Nanobody mutations against an immunity protein, round by round

The target is Immunity protein 22 of a polymorphic toxin system, from Volucribacter amazonae.

Target sequence: MKTYEYIALSKWNDTPTKEEFLEKIENGYWYKFFSNASQLDLVAEQILEENYIDWDLYDENEDIYIAVKENNSDYWELFLVRAIYQLSTTSEHILCSED

Starting binder, a nanobody, with residues in both chains numbered sequentially along the sequence shown: QVQLQESGGGLVQAGGSLRLSCAASGTTLSNYAVGWYRQAPGKQREWVAGINRAGDTAYADFVKGRFTISRDNAKNTVFLQMNSLKPEDTAVYYCNRDNSGLDGEEPPWGKGTQVTVSS

The predicted pose of the binder on its target:
Amino acid sequence: MKTYEYIALSKWNDTPTKEEFLEKIENGYWYKFFSNASQLDLVAEQILEENYIDWDLYDENEDIYIAVKENNSDYWELFLVRAIYQLSTTSEHILCSED
Amino acid sequence: QVQLQESGGGLVQAGGSLRLSCAASGTTLSNYAVGWYRQAPGKQREWVAGINRAGDTAYADFVKGRFTISRDNAKNTVFLQMNSLKPEDTAVYYCNRDNSGLDGEEPPWGKGTQVTVSS
Repeated sequence: MKTYEYIALSKWNDTPTKEEFLEKIENGYWYKFFSNASQLDLVAEQILEENYIDWDLYDENEDIYIAVKENNSDYWELFLVRAIYQLSTTSEHILCSED
Repeated sequence: QVQLQESGGGLVQAGGSLRLSCAASGTTLSNYAVGWYRQAPGKQREWVAGINRAGDTAYADFVKGRFTISRDNAKNTVFLQMNSLKPEDTAVYYCNRDNSGLDGEEPPWGKGTQVTVSS
């Protein structure tokens, strides 16, 4: 189990510049995140998986920027992350004609 | 409204123990990662421990096995058991949800609970 830090940024335009990303990240608050993953891109995906309801980002056409680093590191990576869905089904028995 | 309230602080002798509570209303804590933080006078707030939705835990290096974070979902409460307390543990302790912030915004902090460890 490793500790990571992240900053999640809602999209503010279609093609942000590097300088715009740096300004937001350098002035942002880093949140903690715990994961067994060893790769930062997988951690970024897990961060969205845990927050998509609160962030109202459950449409496949919606995405978010997530900067991720190992805890207390100066090295971070930035990812564009979005939810994707595969069909899965379930059922619940309600009643039958015999009862 | 979401409200988190810290309690359980107090004055304790070095080597003693305290159990802090983080009780929530307006939210179900089992849906979130929760962290404990502390702030001593004149210092920046620092992360102490965290527990994620799956129940996995992590601790700051200075804890060195002295503290244990846990969750009781039936009580909608997260705890911090603090053992072998040292004077340098003296601080106001805060809890917060770790995975709710957007756009680099700092989370709202409660009043916290004071822990004072005398030598």

The structures and the changes in binding described here are a computational model's predictions; none of them has been measured.

Round 1. P107 sits in CDR3 of the binder. What does the mutation P107G do to binding?

Prediction: P107G is predicted to impair binding severely, so the running best remains the starting design. Before the mutation, P107 rests against Y29 and Y31 of the target, two aromatic residues. With G107 the model no longer settles on a pose it can trust, so no new contacts can be read. A likely reason is that glycine has no side chain to offer those tyrosines, and it also makes the loop more flexible.

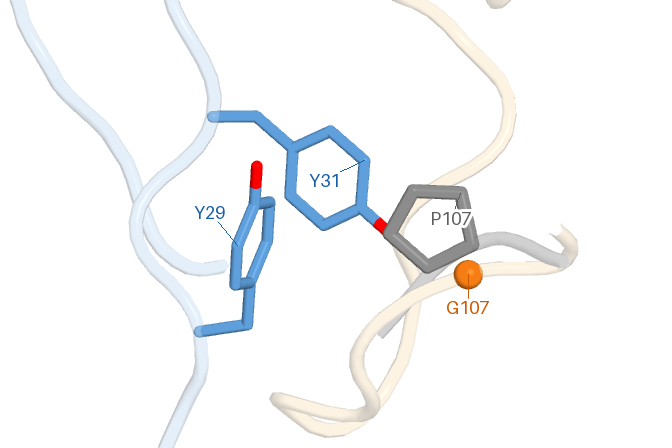
P107G in close-up, with the old side chain in gray, the new one in orange and target residues Y29 and Y31 in blue. Throughout, dashed lines are the polar contacts of just the one model drawn; the text counts only contacts that most of the models share.

Round 2. The same CDR3 position is tested with a long, flexible, hydrophobic side chain. How does P107M compare with the running best?

Prediction: the modelled interaction gets much weaker, and P107M is not carried forward. P107 again starts out against target Y29 and Y31, and again the mutant gives no reliable pose. Methionine is greasy enough to sit beside tyrosine, so hydrophobicity alone does not seem to be what this position needs. Proline's compact, rigid ring may matter more.

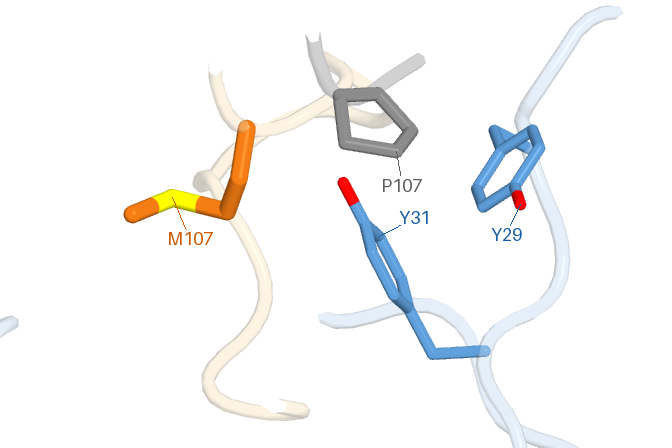
P107M beside target residues Y29 and Y31.

Round 3. Two CDR3 mutations arrive together, D103E and E106L. The first lengthens an acidic side chain by one carbon; the second swaps an acid for a hydrophobic residue. What happens to binding?

Prediction: the pair is predicted to be strongly deleterious, and the running best stands. In that design, D103 shares a backbone-to-backbone hydrogen bond with target A8, and its side chain hydrogen-bonds to both the backbone and the side chain of target S10. E106 lies against target Y29. The double mutant has no dependable pose. The extra length of glutamate may upset a closely fitted site, but the two mutations cannot be separated here.

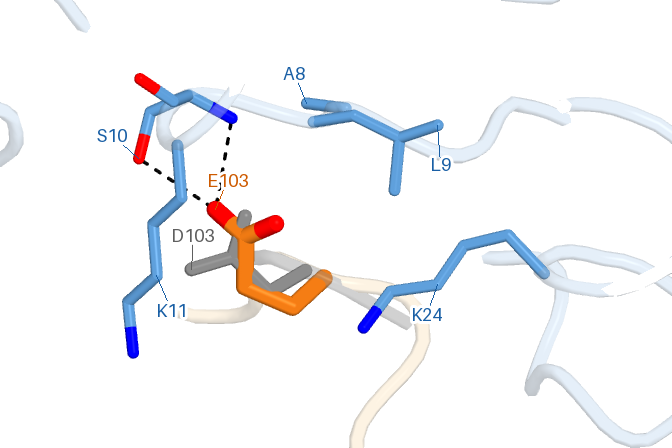
D103E in close-up, with target residues A8, L9, S10, K11 and K24.

Round 4. D103G now comes alone, removing the side chain at that CDR3 position. Is it tolerated?

Prediction: D103G is predicted to bind more weakly, a plain loss, and it is dropped. G103 keeps the backbone pairing with target A8 but loses both hydrogen bonds to S10. Elsewhere the binder gains contacts: W47 reaches target T3, R53 hydrogen-bonds to the backbone of E50, and N99 hydrogen-bonds to N51. These do not make up the difference. The simplest inference is that the polar aspartate side chain earns its place beside S10.

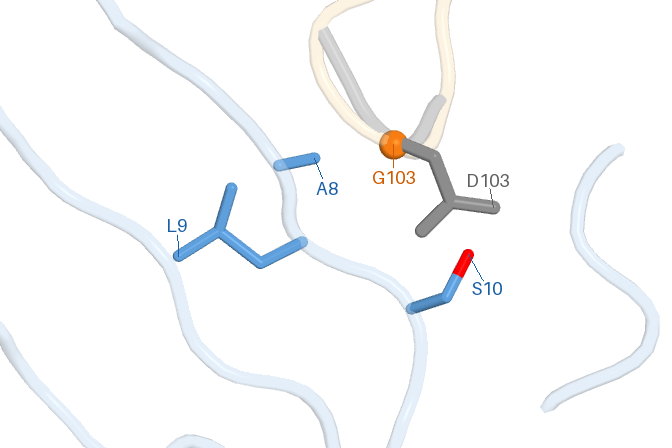
D103G in close-up, with target residues A8, L9 and S10.

Round 5. D98T and N99R change two neighbours in CDR3, one losing its negative charge and the other gaining a positive one. What does the pair do?

Prediction: the two mutations together are predicted to diminish binding greatly, so neither is kept. Beforehand, D98 sits against target K32 and N99 hydrogen-bonds to target E50. Afterwards the model offers no pose firm enough to interpret. Arginine could in principle suit the acidic E50, so charge alone does not explain the loss, and nothing shows which mutation is responsible.

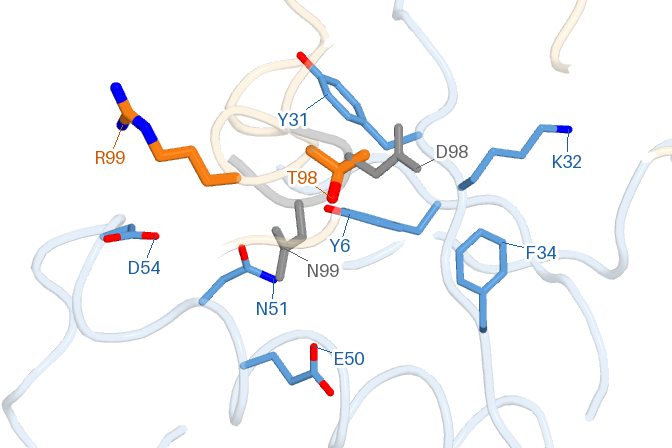
D98T and N99R in close-up, with target residues Y6, Y31, K32, F34, E50, N51 and D54.

Round 6. P107 is changed once more, this time to a branched hydrophobic residue. What is the effect of P107L?

Prediction: P107L is predicted to bind far more weakly, and the starting design is still the running best. The contacts with target Y29 and Y31 cannot be traced in the mutant, whose pose is unreliable. Glycine, methionine and leucine differ widely in size, yet all three fail in the model. What they share is the absence of proline's rigid ring, which is a reasonable, though unproven, explanation.

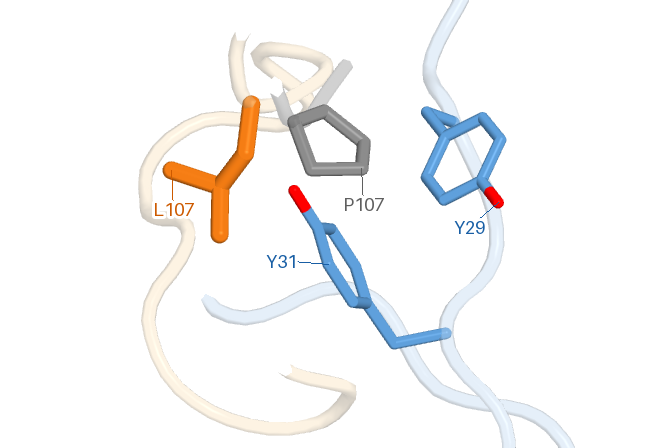
P107L beside target residues Y29 and Y31.

Round 7. D98L replaces an acidic side chain in CDR3 with a hydrophobic one. Does the exchange help or hurt?

Prediction: D98L is predicted to improve binding, and it becomes the running best. D98 touches only target K32. L98 touches K32 and F34, and its backbone hydrogen-bonds to target Y6. Nearby, S100 gains a hydrogen bond to target D54, while Y32 gives up its own hydrogen bond and contact there. Leucine probably suits this spot because its hydrophobic side chain can lie against the aromatic F34.

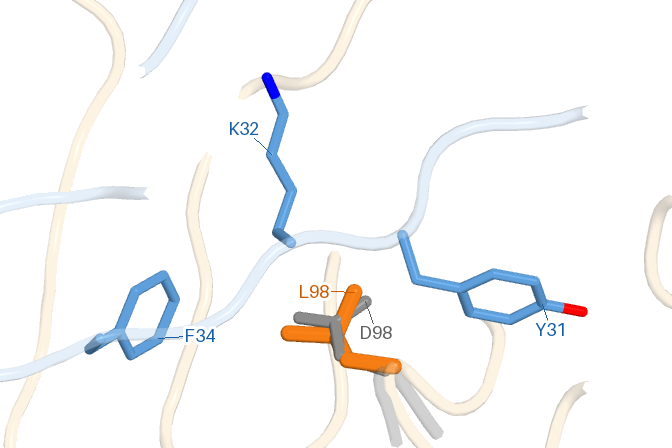
D98L in close-up, with target residues Y31, K32 and F34.

Round 8. In CDR2, A58F puts a large aromatic ring where there was a single methyl group. How does the bigger side chain fare?

Prediction: A58F is predicted to be deleterious, and the design with L98 stays in front. A58 sits against target F34; F58 keeps that contact and adds M1. Y32 also regains target D54, and R53 hydrogen-bonds to the backbone of E49. The costs fall on the neighbours: W47 leaves K32, D56 leaves M1, and L98 loses its backbone hydrogen bond to Y6. The ring's bulk may be what disturbs them.

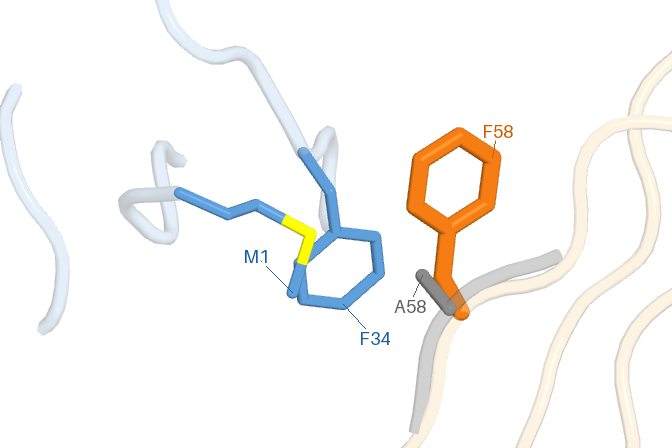
A58F with target residues M1 and F34, the old binder laid onto the new pose.

Round 9. D103S and E105Y are made together in CDR3, so two acidic residues give way to a small polar one and a large aromatic one. What follows?

Prediction: the modelled interaction gets much weaker, and the pair is rejected. Before, D103 pairs through its backbone with target A8 and hydrogen-bonds through its side chain to S10, while the backbone of E105 hydrogen-bonds to target Y31. No trustworthy pose emerges afterwards. Serine is polar but shorter and uncharged, so it may not replace aspartate at S10; the share due to E105Y is unknown.

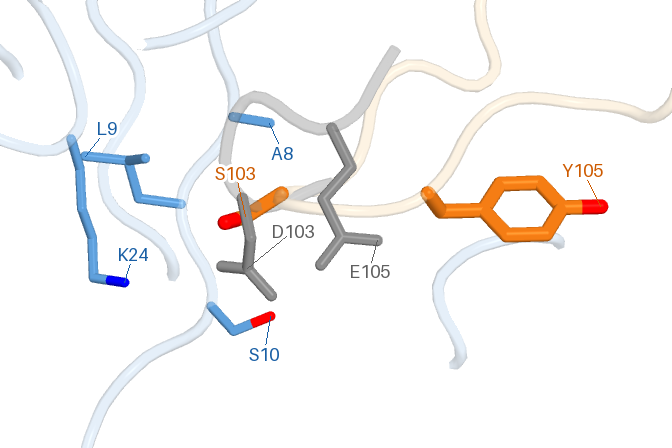
D103S and E105Y in close-up, with target residues A8, L9, S10 and K24.

Round 10. L98Y and L102V alter two hydrophobic CDR3 positions, enlarging one side chain and trimming the other. Does the running best gain from them?

Prediction: no, the pair is predicted to impair binding badly and is set aside. Y98 still touches target K32 and F34, but the backbone hydrogen bond to Y6 is gone. V102 keeps W55 and exchanges A8 for S10. S100 loses its contacts with N51 and D54, while N99 picks up N51 and the backbone of G101 hydrogen-bonds to Y31. Keeping the contacts with K32 and F34 is evidently not enough, though the two mutations cannot be judged apart.

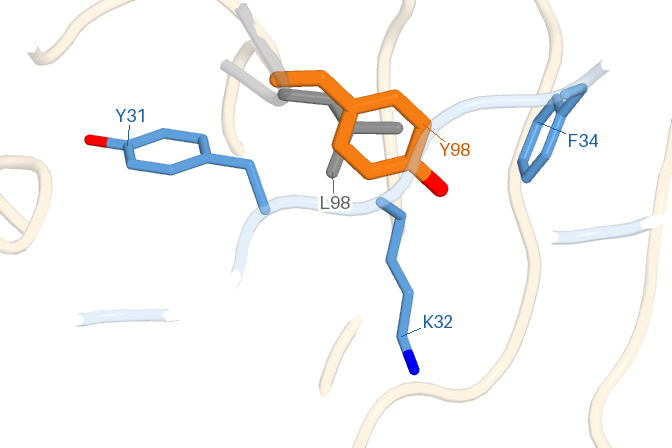
L98Y in close-up, with target residues Y31, K32 and F34.

Round 11. I51L is a swap between two hydrophobic residues of the same size in CDR2. Does it matter?

Prediction: I51L is predicted to be neutral, and the running best is left unchanged. Both I51 and L51 only graze target F34. The one listed loss is the backbone hydrogen bond from L98 to Y6, which has no visible cost here. Such a similar side chain at the margin of the interface would be expected to change little.

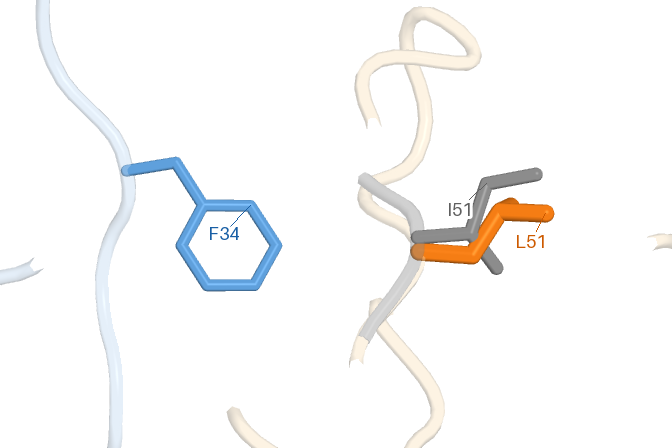
I51L beside target residue F34.

Round 12. N52W places a large aromatic side chain in CDR2 where a small polar one stood. What does it do?

Prediction: N52W is predicted to bind more weakly and is not adopted. N52 lies against target F34, whereas W52 lies against F33 instead. The rest of the interface is reshuffled. Y32 touches D54, R97 forms a salt bridge with D54, and the backbone of N99 bonds to Y6, but L98 loses its bond to Y6 and S100 loses D54. Tryptophan's size probably forces some of this rearrangement.

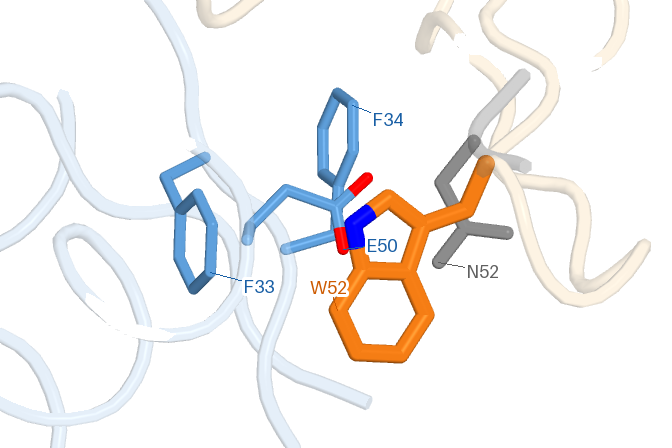
N52W in close-up, with target residues F33, F34 and E50.

Round 13. G101Y gives a bare CDR3 position a large aromatic side chain. How does binding respond?

Prediction: G101Y is predicted to boost binding by a large margin, and it joins L98 in the new running best. The backbone of G101 hydrogen-bonds to target W55; Y101 makes only light contact with A8 and Y31. The clearer gains lie nearby, where R97 forms a salt bridge with D54 and N99 hydrogen-bonds to N51 and to the backbone of E50. S100 loses its contacts with N51 and D54. The benefit therefore seems to come mostly through neighbouring residues, not from the tyrosine's own contacts.

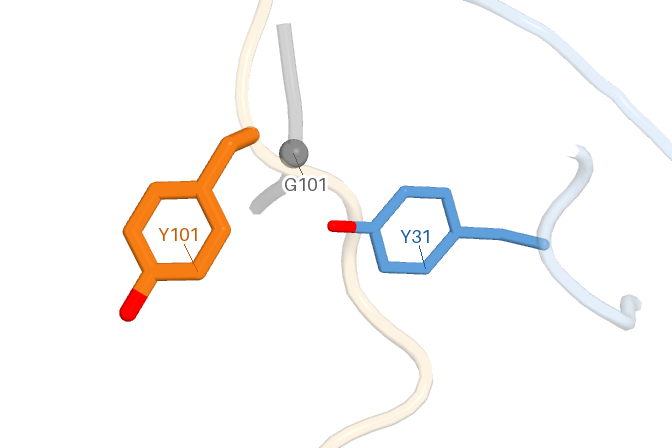
G101Y beside target residue Y31.

Round 14. Two CDR2 mutations come together: G50E adds a negative charge and R53S removes a positive one. What is the result?

Prediction: the pair is predicted to be highly deleterious, and the running best holds. The binder's R53 forms a salt bridge with the target's E50, and S53 has no lasting contact. The binder's own residue 50 skims target F34 before and after. W47 also loses K32, and L98 loses both K32 and F34. Uncharged serine cannot replace the salt bridge, which probably contributes, but the effect of G50E is not isolated.

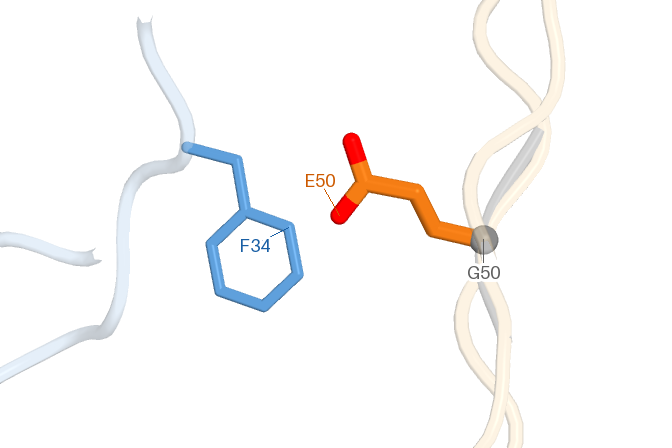
G50E beside target residue F34, the old binder laid onto the new pose.

Round 15. R97W and L102F both bring aromatic rings into CDR3. Can they substitute for the original side chains?

Prediction: together they are predicted to diminish binding sharply, so R97 and L102 are retained. R97 has a salt bridge with target D54; W97 merely brushes Y31. L102 sits against A8 and W55, while F102 has only a faint contact with A8. L98 also loses K32, and N99 loses the backbone of E50. Tryptophan has no charge to pair with D54, a probable part of the loss, though the mutations are not tested singly.

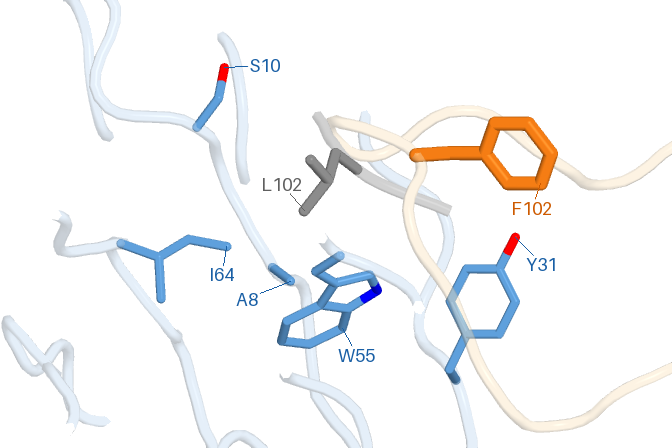
L102F in close-up, with target residues A8, S10, Y31, W55 and I64.

Round 16. N52W returns, now in the design that carries L98 and Y101. Does the new background change its effect?

Prediction: N52W is predicted to impair binding severely here, and it is again left out. N52 has only slight contact with target F34, while W52 touches K32, F33 and F34, and R53 hydrogen-bonds to the backbone of E50. In exchange, W47 loses F34, D56 loses M1, and L98 loses K32. As before, the bulky ring seems to gain contacts at its neighbours' expense.

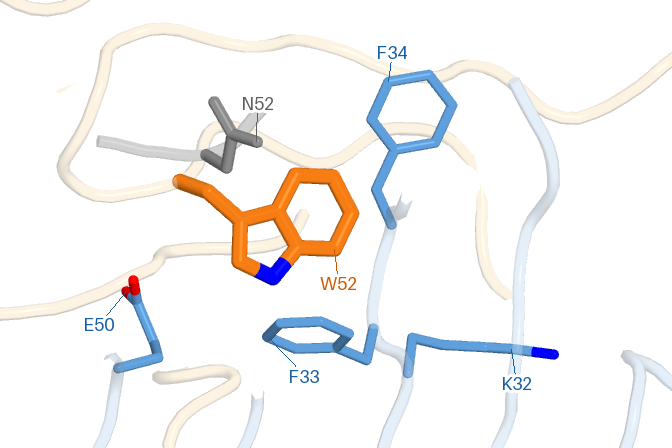
N52W in close-up, with target residues K32, F33, F34 and E50.

Round 17. V34M in CDR1 and S100A in CDR3 are made together, one exchanging hydrophobic residues and the other removing a hydroxyl group. What do they do?

Prediction: the pair is predicted to bind more tightly, a plain gain, and becomes the running best. Residue 34 has no lasting target contact before or after. A100 keeps what S100 had: backbone hydrogen bonds to Y6 and W55, and contact with Y6 and Y31. The contacts do not explain the improvement, nor do they show which mutation provides it.

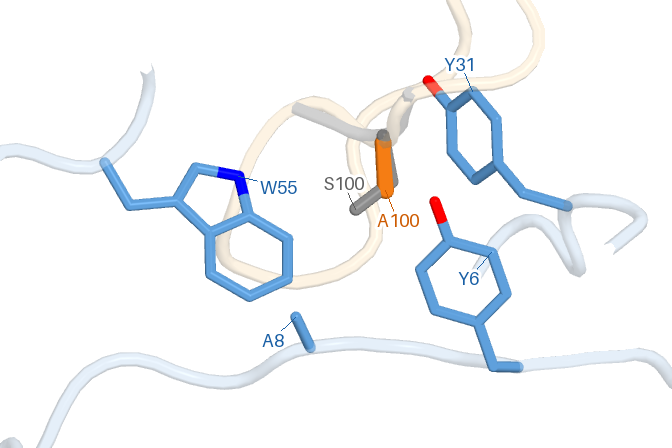
S100A in close-up, with target residues Y6, A8, Y31 and W55.

The best design overall is this last one, which combines V34M, D98L, S100A and G101Y and is predicted to bind far more tightly than the starting nanobody.

Final binder sequence: QVQLQESGGGLVQAGGSLRLSCAASGTTLSNYAMGWYRQAPGKQREWVAGINRAGDTAYADFVKGRFTISRDNAKNTVFLQMNSLKPEDTAVYYCNRLNAYLDGEEPPWGKGTQVTVSS

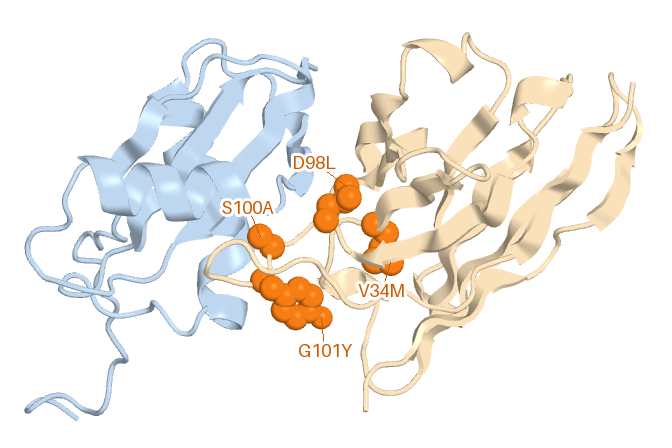
The whole final complex, with the target in pale blue, the binder in pale orange and the side chains that differ from the start as orange spheres.

What this target wants from a binder, as far as the predictions go, is a CDR3 that carries most of the interface, supported by CDR2 and by W47 in the framework. At position 98 they favor leucine, a hydrophobic side chain against K32 and F34; tyrosine and threonine appear only in losing pairs. Position 101 favors tyrosine over glycine, although its direct contacts are slight. At 103 aspartate is favored, with its side chain bonded to S10: glycine alone is worse, and glutamate and serine fail in pairs. At 107 the predictions favor proline against Y29 and Y31, since glycine, methionine and leucine all lose heavily.

Charge matters too. The final model pairs R97 with D54 and R53 with E50, so positive side chains look suitable there, though each was replaced only alongside another mutation. The same doubt applies to L102, which sits against A8 and W55. In CDR2, small residues are favored near F34: A58 over phenylalanine, and N52 over tryptophan in both backgrounds. The main thing to avoid is bulk that wins its own contacts while pulling W47, D56 or L98 away from theirs.